The target is the ferric uptake regulation protein from Bacteroidales: MQEKEVYDYLTAHGVKASVQRVAVMQYLLQQMGHPTVDEIYQALVDHIPTLSKTTVYNTLRLLMEHGVVRMLTIDGKNANFDGVTEPHAHFLCHQCGRIFNIESPSELLAAPPTAPQGFAIETADLYYRGVCPDCLAKQDT

The starting design is a 92-residue minibinder: SRPRDFVRGMSFKDQAIVYDAAVSAARKLRAAGKLSTAEDEFVDLFWEKLTKRMSGVDEGKAKAFARAVWKRARNAKTDEEINDAVDDMLYQ

The predicted pose of the binder on its target:
Amino acid sequence: MQEKEVYDYLTAHGVKASVQRVAVMQYLLQQMGHPTVDEIYQALVDHIPTLSKTTVYNTLRLLMEHGVVRMLTIDGKNANFDGVTEPHAHFLCHQCGRIFNIESPSELLAAPPTAPQGFAIETADLYYRGVCPDCLAKQDT
Amino acid sequence: SRPRDFVRGMSFKDQAIVYDAAVSAARKLRAAGKLSTAEDEFVDLFWEKLTKRMSGVDEGKAKAFARAVWKRARNAKTDEEINDAVDDMLYQ
């Protein structure tokens, strides 16, 4: 996504654009991975030397509050961040550590059941864990 | 406005270079206690920092932009206020 599109996207979601906010959002949308705060910081700091890890973290919090970023807890040790907010599932390969998007989310994500005791469901996550195709191919020998 | 002509149509990469040059110059002068009065020194420092990373820069437009940034930032009391002043000039 080009930077003008990122600017318009943030503005449409009530986020006042700034160079650092656009940079973080653009990175998340372009690389299609699930980076940590540190990975985002390291990817941007050579480009924007005045950036700090604290600013990256605060930017991600703001973007999550406005619904343009999701936080993933699939790893258990580090938060991973996703610029794709449409409902979908994630797969963690425990051999290589990569996190994959699952393009056809389960019916549970698409239409989760309402809790019978009057709970208000705000989010639902579907995480799979296992071994990815590349790591399975290595196991064949 | 005429000062914003400098950044109109710039790629994001180039806008980030302009942002960093302006923020760095303003922070340096504020730390030295000079920012509120040192318009010409800010403009010169901005230009020096900018041209180290960007070529083919229209000097007249760049310096007009820098003066507009300085007017917004000269009384900033925090780094955040400097950042906001520069972002306001970049994003309208």
């Amino acid at each position: 996504m080009q930077e003008k599109e990122v600017y318009d996207y943030l503005t449409a979601h009530g986020v006042k654009a700034s160079v650092q906010r656009v940079a973080v959002m653009q990175y998340l949308l372009q690389q299609m991975g699930h980076p940590t705060v540190d990975e985002i910081y390291q990817a941007l700091v050579d480009h924007i030397p005045t950036l700090s890890k604290t600013t990256v973290y605060n930017t991600l919090r703001l973007l999550m509050e406005h619904g343009v970023v999701r936080m993933l807890t699939i790893d258990g040790k580090n938060a991973n961040f996703d610029g794709v907010t449409e409902p979908h599932a994630h797969f963690l390969c425990h051999q290589c550590g990569r996190i994959f998007n699952i393009e056809s989310p389960s019916e549970l994500l698409a239409a989760p059941p309402t809790a019978p005791q009057g709970f208000a469901i705000e989010t639902a996550d579907l995480y799979y864990r296992g071994v990815c195709p590349d790591c399975l191919a290595k196991q064949d020998t | 406005s005429r000062p914003r002509d400098f950044v109109r149509g710039m790629s994001f990469k180039d806008q980030a270079i302009v942002y960093d040059a302006a923020v760095s110059a303003a922070r340096k002068l504020r730390a030295a206690g000079k920012l509120s009065t040192a318009e010409d020194e800010f403009v010169d420092l901005f230009w020096e920092k900018l041209t180290k990373r960007m070529s083919g820069v229209d000097e007249g437009k760049a310096k007009a932009f820098a003066r507009a940034v300085w007017k917004r930032a000269r009384n900033a009391k925090t780094d955040e206020e400097i950042n906001d002043a520069v972002d306001d000039m970049l994003y309208q």

The site combines helical target residues, including Glu3, Tyr7 and a hydrophobic patch of Val19, Val22 and Ala23, with loops at Lys16 to Ser18 and Ile48 to Thr50. The binder meets it mainly with its second and fifth helices. All structures and outcomes here are computed, and none has been confirmed by experiment.

With Q15K, the binder is predicted to bind the target far more tightly. Gln15, in the binder's second helix, has no steady partner, whereas lysine lies against target Glu3 and forms a salt bridge, a likely source of the gain. Glu3 also trades a hydrogen bond with the backbone of binder Phe12 for one with binder Tyr91. The swap is kept.

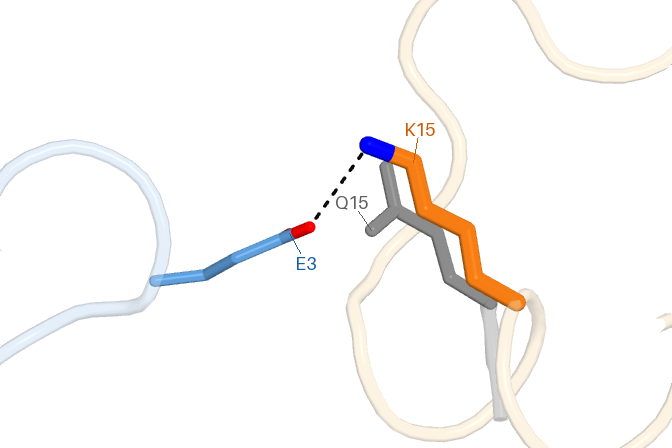
Q15K beside target Glu3, with the old side chain gray, the new one orange and the target blue. Throughout, dashed lines are the polar contacts of just the one model drawn; some don't hold up in repeat predictions, and the text doesn't count them.

With A38N, affinity will probably stay put. Neither alanine nor asparagine at this binder loop position makes a lasting contact with the target, and Ala38 stays.

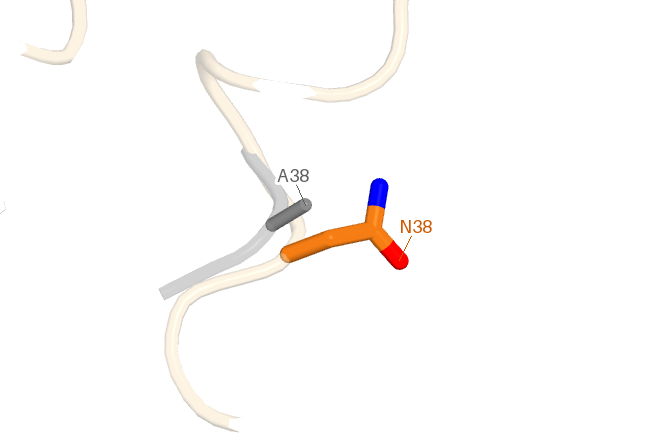
A38N, with no target residue close enough to draw.

Engineered into the best design so far, A16E and Y19L greatly loosen predicted binding. Binder Ala16 had rested on target Ile48, and binder Tyr19 on target Val19, Gln20 and Ile48, with a hydrogen bond to Gln20. The mutant cannot be placed reliably and is dropped. A charge beside a hydrophobic residue or the loss of the ring could be responsible.

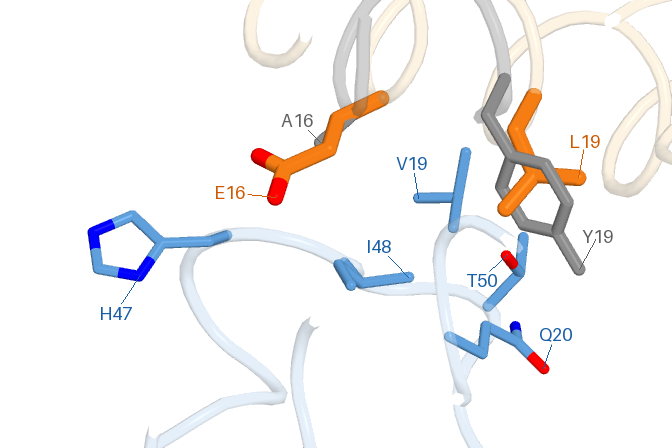
A16E and Y19L near target Val19, Gln20 and Ile48.

D87T, when placed in the best design so far, shifts modelled binding sharply for the worse. Asp87, in the binder's fifth helix, touches target Ser18 and hydrogen-bonds to the backbone of target Val19. Aspartate suits exposed backbone amides near the start of a helix, and neutral, branched threonine may fill that role poorly, though the mutant's placement is uncertain. Asp87 stays.

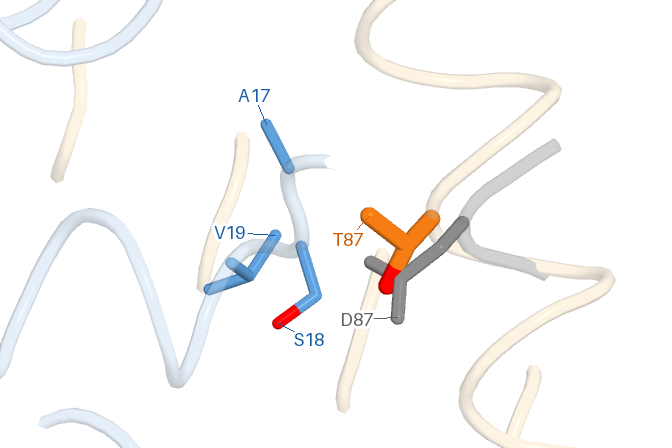
D87T near target Ala17, Ser18 and Val19.

The binder bearing S24A and R27W is expected to stick better than the best design so far. Binder position 24 only grazes target Thr50 before and after. At position 27, tryptophan settles against Thr50 where arginine hardly reached it, and binder Asp20 gains packing there too. The broad ring plausibly covers the threonine's methyl group, but neither swap is tested alone. Both are carried forward.

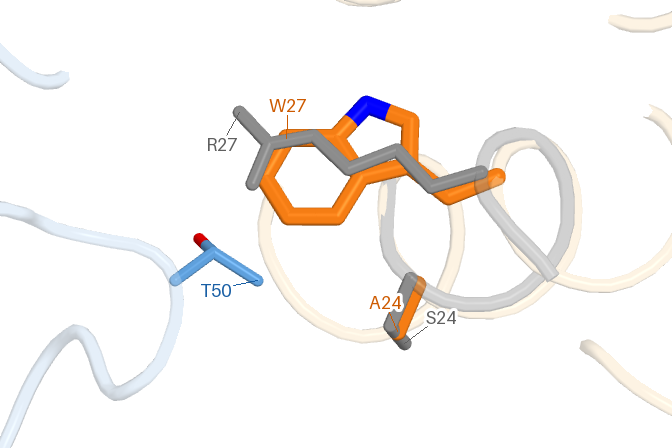
S24A and R27W beside target Thr50.

With V7I and A38E, the modelled binder appears to bind about as tightly. Neither binder position, in the first helix and a loop respectively, engages the target before or after. The pair is set aside.

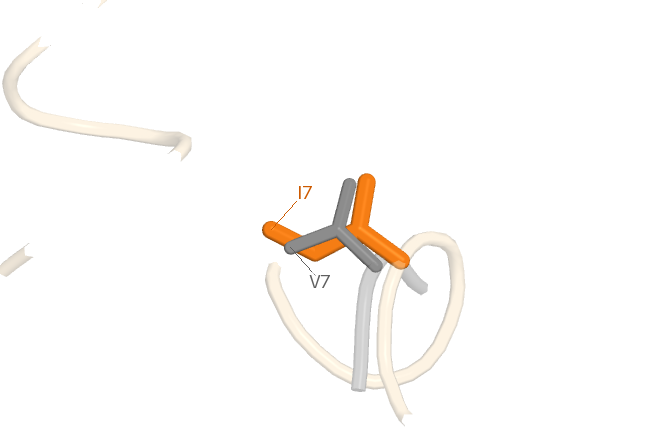
V7I, with no target residue near enough to show.

With K13I, affinity is expected to decrease. Lys13, in the binder's second helix, leans on target His47 and makes a backbone hydrogen bond to it. Isoleucine keeps neither contact, and new packing between binder Arg53 and target Pro49 apparently does not compensate. Lys13 stays.

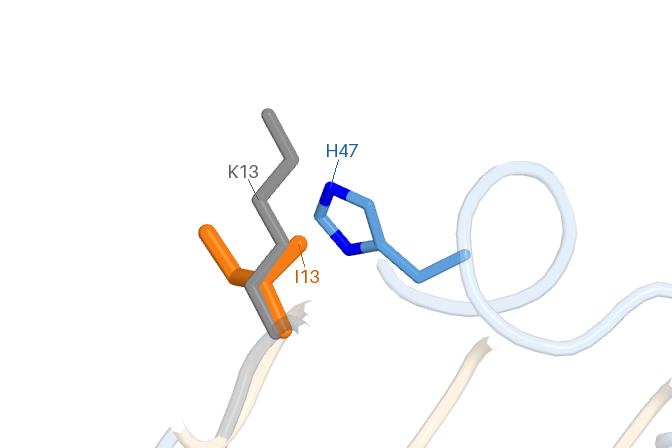
K13I beside target His47.

Engineered into the best design so far, A64I preserves predicted binding. This position in the binder's fourth helix has no steady target contact with either side chain. Binder Gln92 comes to touch target Lys16 without evident benefit, and the swap is not adopted here.

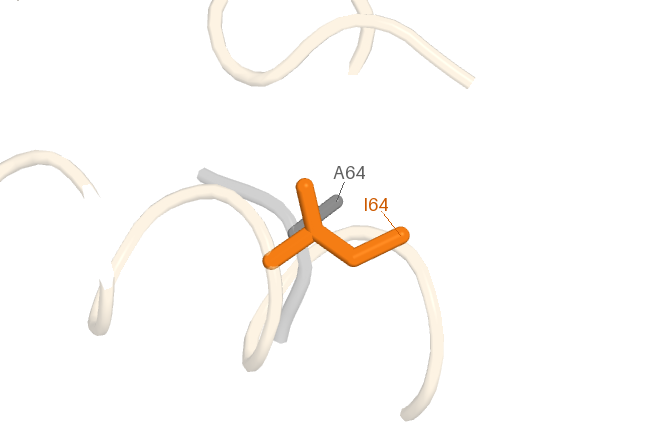
A64I, with no target residue within drawing range.

Y19K and Y91K, placed together, make computed binding much less favorable. Binder Tyr19 had covered target Val19, Gln20 and Ile48, while binder Tyr91 spanned target Glu3, Tyr7 and Ala17 to Val19. Flexible, charged lysines probably replace these rings poorly. No dependable complex emerges, and both tyrosines stay.

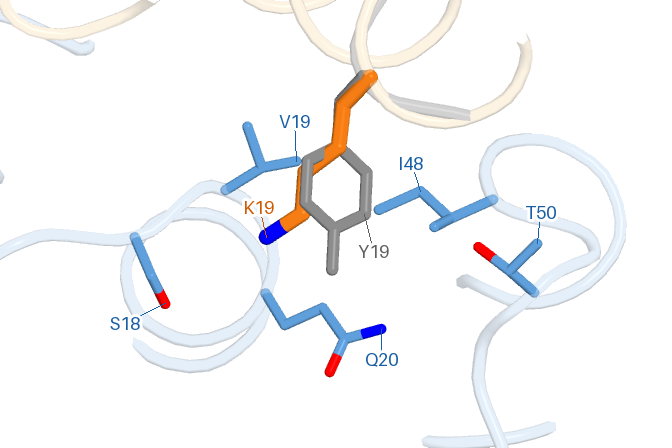
Y19K laid onto the earlier design's pose, near target Val19, Gln20 and Ile48.

The binder bearing A24R and L90V is predicted to stick far worse than the best design so far. Binder Ala24 only brushes target Thr50, as binder Leu90 does target Val19, and the mutant's position on the target is unresolved. Such faint contacts do not explain the loss. Both swaps are discarded.

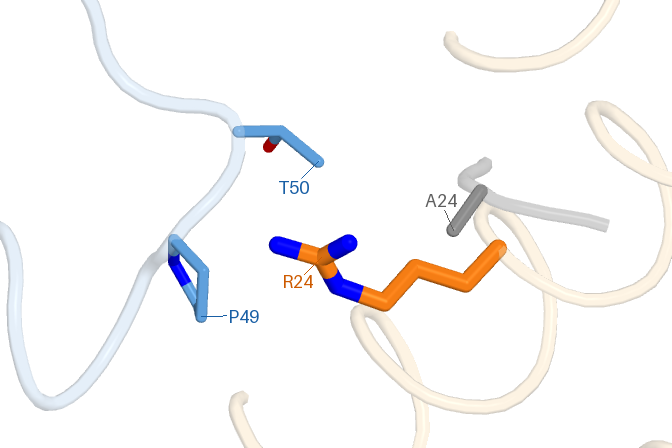
A24R near target Pro49 and Thr50.

With S11N, D20K, V23T and Y91V, the modelled binder appears to bind far less tightly. Binder Ser11 scarcely meets target Glu3, but binder Asp20 lies against target Pro49 and hydrogen-bonds to both backbone and side chain of Thr50, which binder Val23 also touches. Reversing the aspartate's charge while removing the binder's Tyr91 ring may disturb both ends of the site. No convincing pose remains, the blame cannot be divided, and all four are dropped.

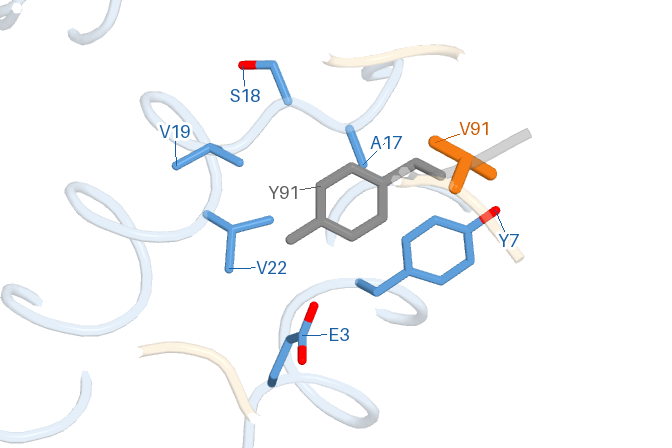
Y91V laid onto the earlier design's pose, near target Glu3, Tyr7 and Val19.

With F12Y, predicted affinity falls steeply. Phe12, in the binder's second helix, nestles among target Glu3, Val19, Val22 and Ala23. Tyrosine gains a backbone hydrogen bond to Glu3 but loses Val19, and binder Lys15, Tyr19 and Asp20 lose packing against target Glu3, Ile48 and Thr50, respectively. The hydroxyl seems to fit this nonpolar patch poorly and may nudge the whole helix. Phe12 stays.

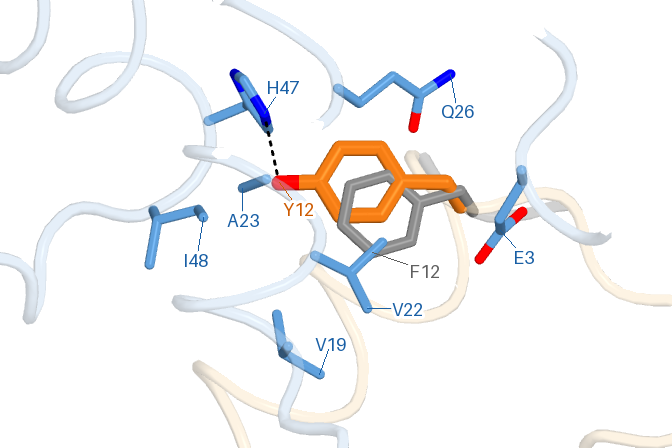
F12Y among target Glu3, Val19, Val22 and Ala23.

Engineered into the best design so far, D20Q and V23G greatly loosen computed binding. Both original binder residues hold target Thr50. Glutamine changes the reach and charge of a hydrogen-bonding group, while glycine removes a side chain and tends to destabilize helices. Either could matter, but the mutant has no trustworthy pose to inspect and is not kept.

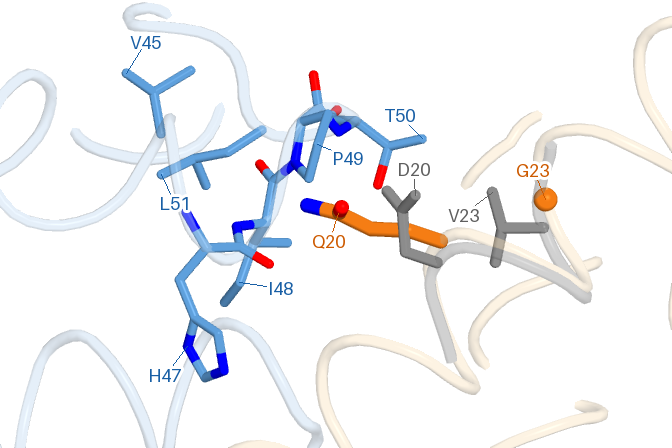
D20Q and V23G laid onto the earlier design's pose, near target Pro49 and Thr50.

Y91T, when placed in the best design so far, shifts predicted binding strongly for the worse. Tyr91, in the binder's fifth helix, hydrogen-bonds to target Glu3 and also covers target Tyr7 and Ala17 to Val19. Threonine, presumably too short, holds none of them, and binder Lys15 loses its salt bridge to Glu3 as well. One swap can thus cost contacts on another helix. Tyr91 stays.

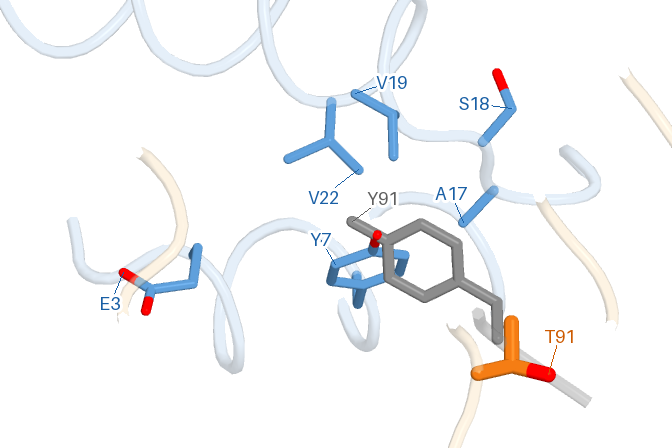
Y91T near target Glu3, Tyr7, Ser18 and Val19.

The binder bearing Y19F is expected to stick about as well as the best design so far. Phenylalanine covers target Val19, Gln20 and Ile48 just as tyrosine does, which suggests that the ring matters more than the hydroxyl. With nothing gained, binder Tyr19 remains.

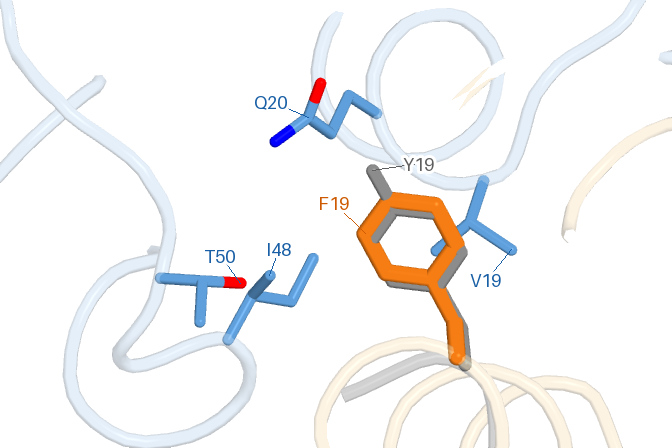
Y19F near target Val19, Gln20 and Ile48.

With V7I, A16I, A64I and N83E, the binder is predicted to bind more tightly. Binder Ala16 had touched target His47 and Ile48, while the larger isoleucine bridges two hydrophobic target residues, Val19 and Ile48. Binder Glu83 just reaches target Gln20, and binder Ile7 and Ile64 have no steady partners. Elsewhere, binder Phe12 gains target Gln26 and binder Lys13 lets go of His47, so that contact seems dispensable here. Since V7I and A64I appeared in neutral mutants, Ile16 is a plausible contributor, though it is not isolated. All four are kept.

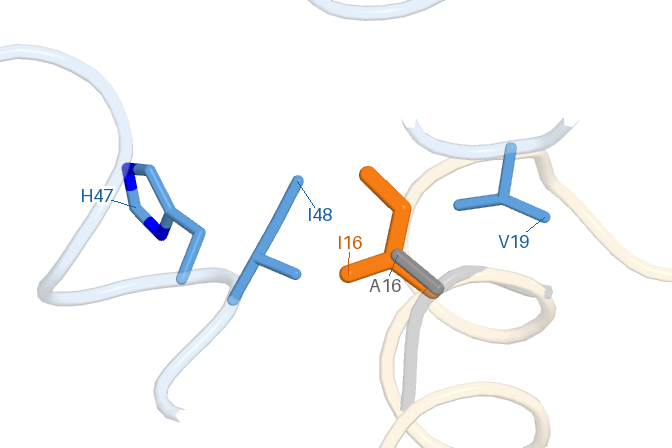
A16I near target Val19, His47 and Ile48.

With Y91R, affinity is expected to decrease. Arginine still lies against target Tyr7 and hydrogen-bonds to it and to the backbone of target Ala17, but gives up the tyrosine's contacts with target Glu3, Ser18 and Val19. It also brings positive charge against target Lys16, whose salt bridge with binder Asp88 disappears, as does the hydrogen bond from binder Tyr19 to target Gln20. These costs likely outweigh the new bonds, and Tyr91 stays.

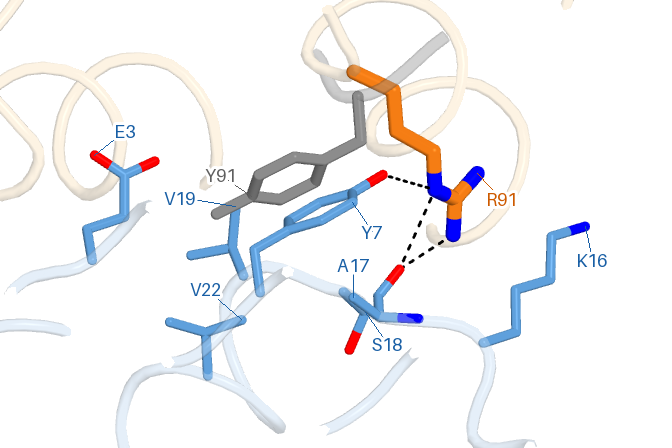
Y91R near target Glu3, Tyr7, Lys16 and Ala17.

Engineered into the best design so far, D20H and E83T loosen modelled binding. Histidine retains target Pro49 but loses the aspartate's hold on Thr50, and threonine gives up a faint touch on target Gln20. Binder Ile16, Tyr19 and Arg53 also lose contacts. The missing Thr50 hydrogen bonds are a likely cause, although the swaps are not separated. Neither is kept.

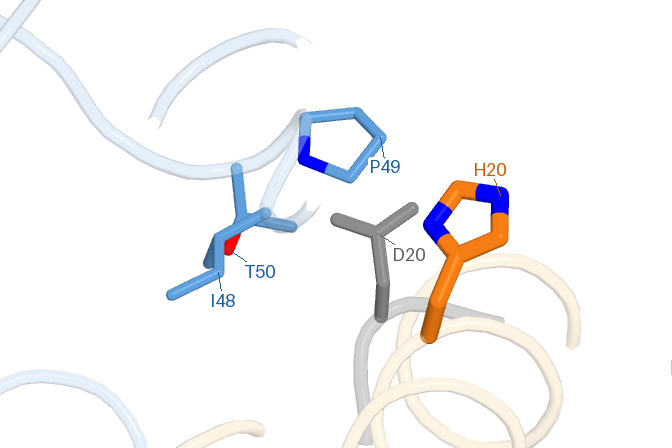
D20H near target Ile48, Pro49 and Thr50.

The best design overall carries V7I, Q15K, A16I, S24A, R27W, A64I and N83E, has a confidently modelled interface, and is predicted to bind far better than the start: SRPRDFIRGMSFKDKIIVYDAAVAAAWKLRAAGKLSTAEDEFVDLFWEKLTKRMSGVDEGKAKIFARAVWKRARNAKTDEEIEDAVDDMLYQ

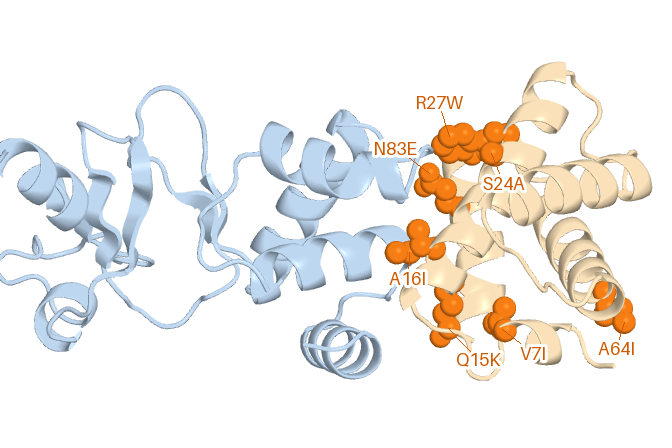
The final complex, with the target pale blue, the binder pale orange and the side chains that differ from the start as orange spheres.

For this target, the predictions favor aromatic and nonpolar side chains around its hydrophobic patch and Ile48: phenylalanine at binder position 12, tyrosine or phenylalanine at 19, tyrosine at 91 and probably isoleucine at 16. Around these they favor well-matched polar partners, with binder Lys15 for target Glu3, binder Asp87 for the backbone of target Val19 and, on evidence from combined swaps, binder Asp20 for target Thr50. Binder Val23 and Trp27 add cover over Thr50, while binder Asp88 and Arg53, never swapped, meet target Lys16 and His47. The predictions argue against a hydroxyl on the ring at binder position 12, isoleucine at 13, threonine at 87, and short or positively charged side chains at 91. Swaps made only at positions that lack target contacts leave predicted binding about where it was.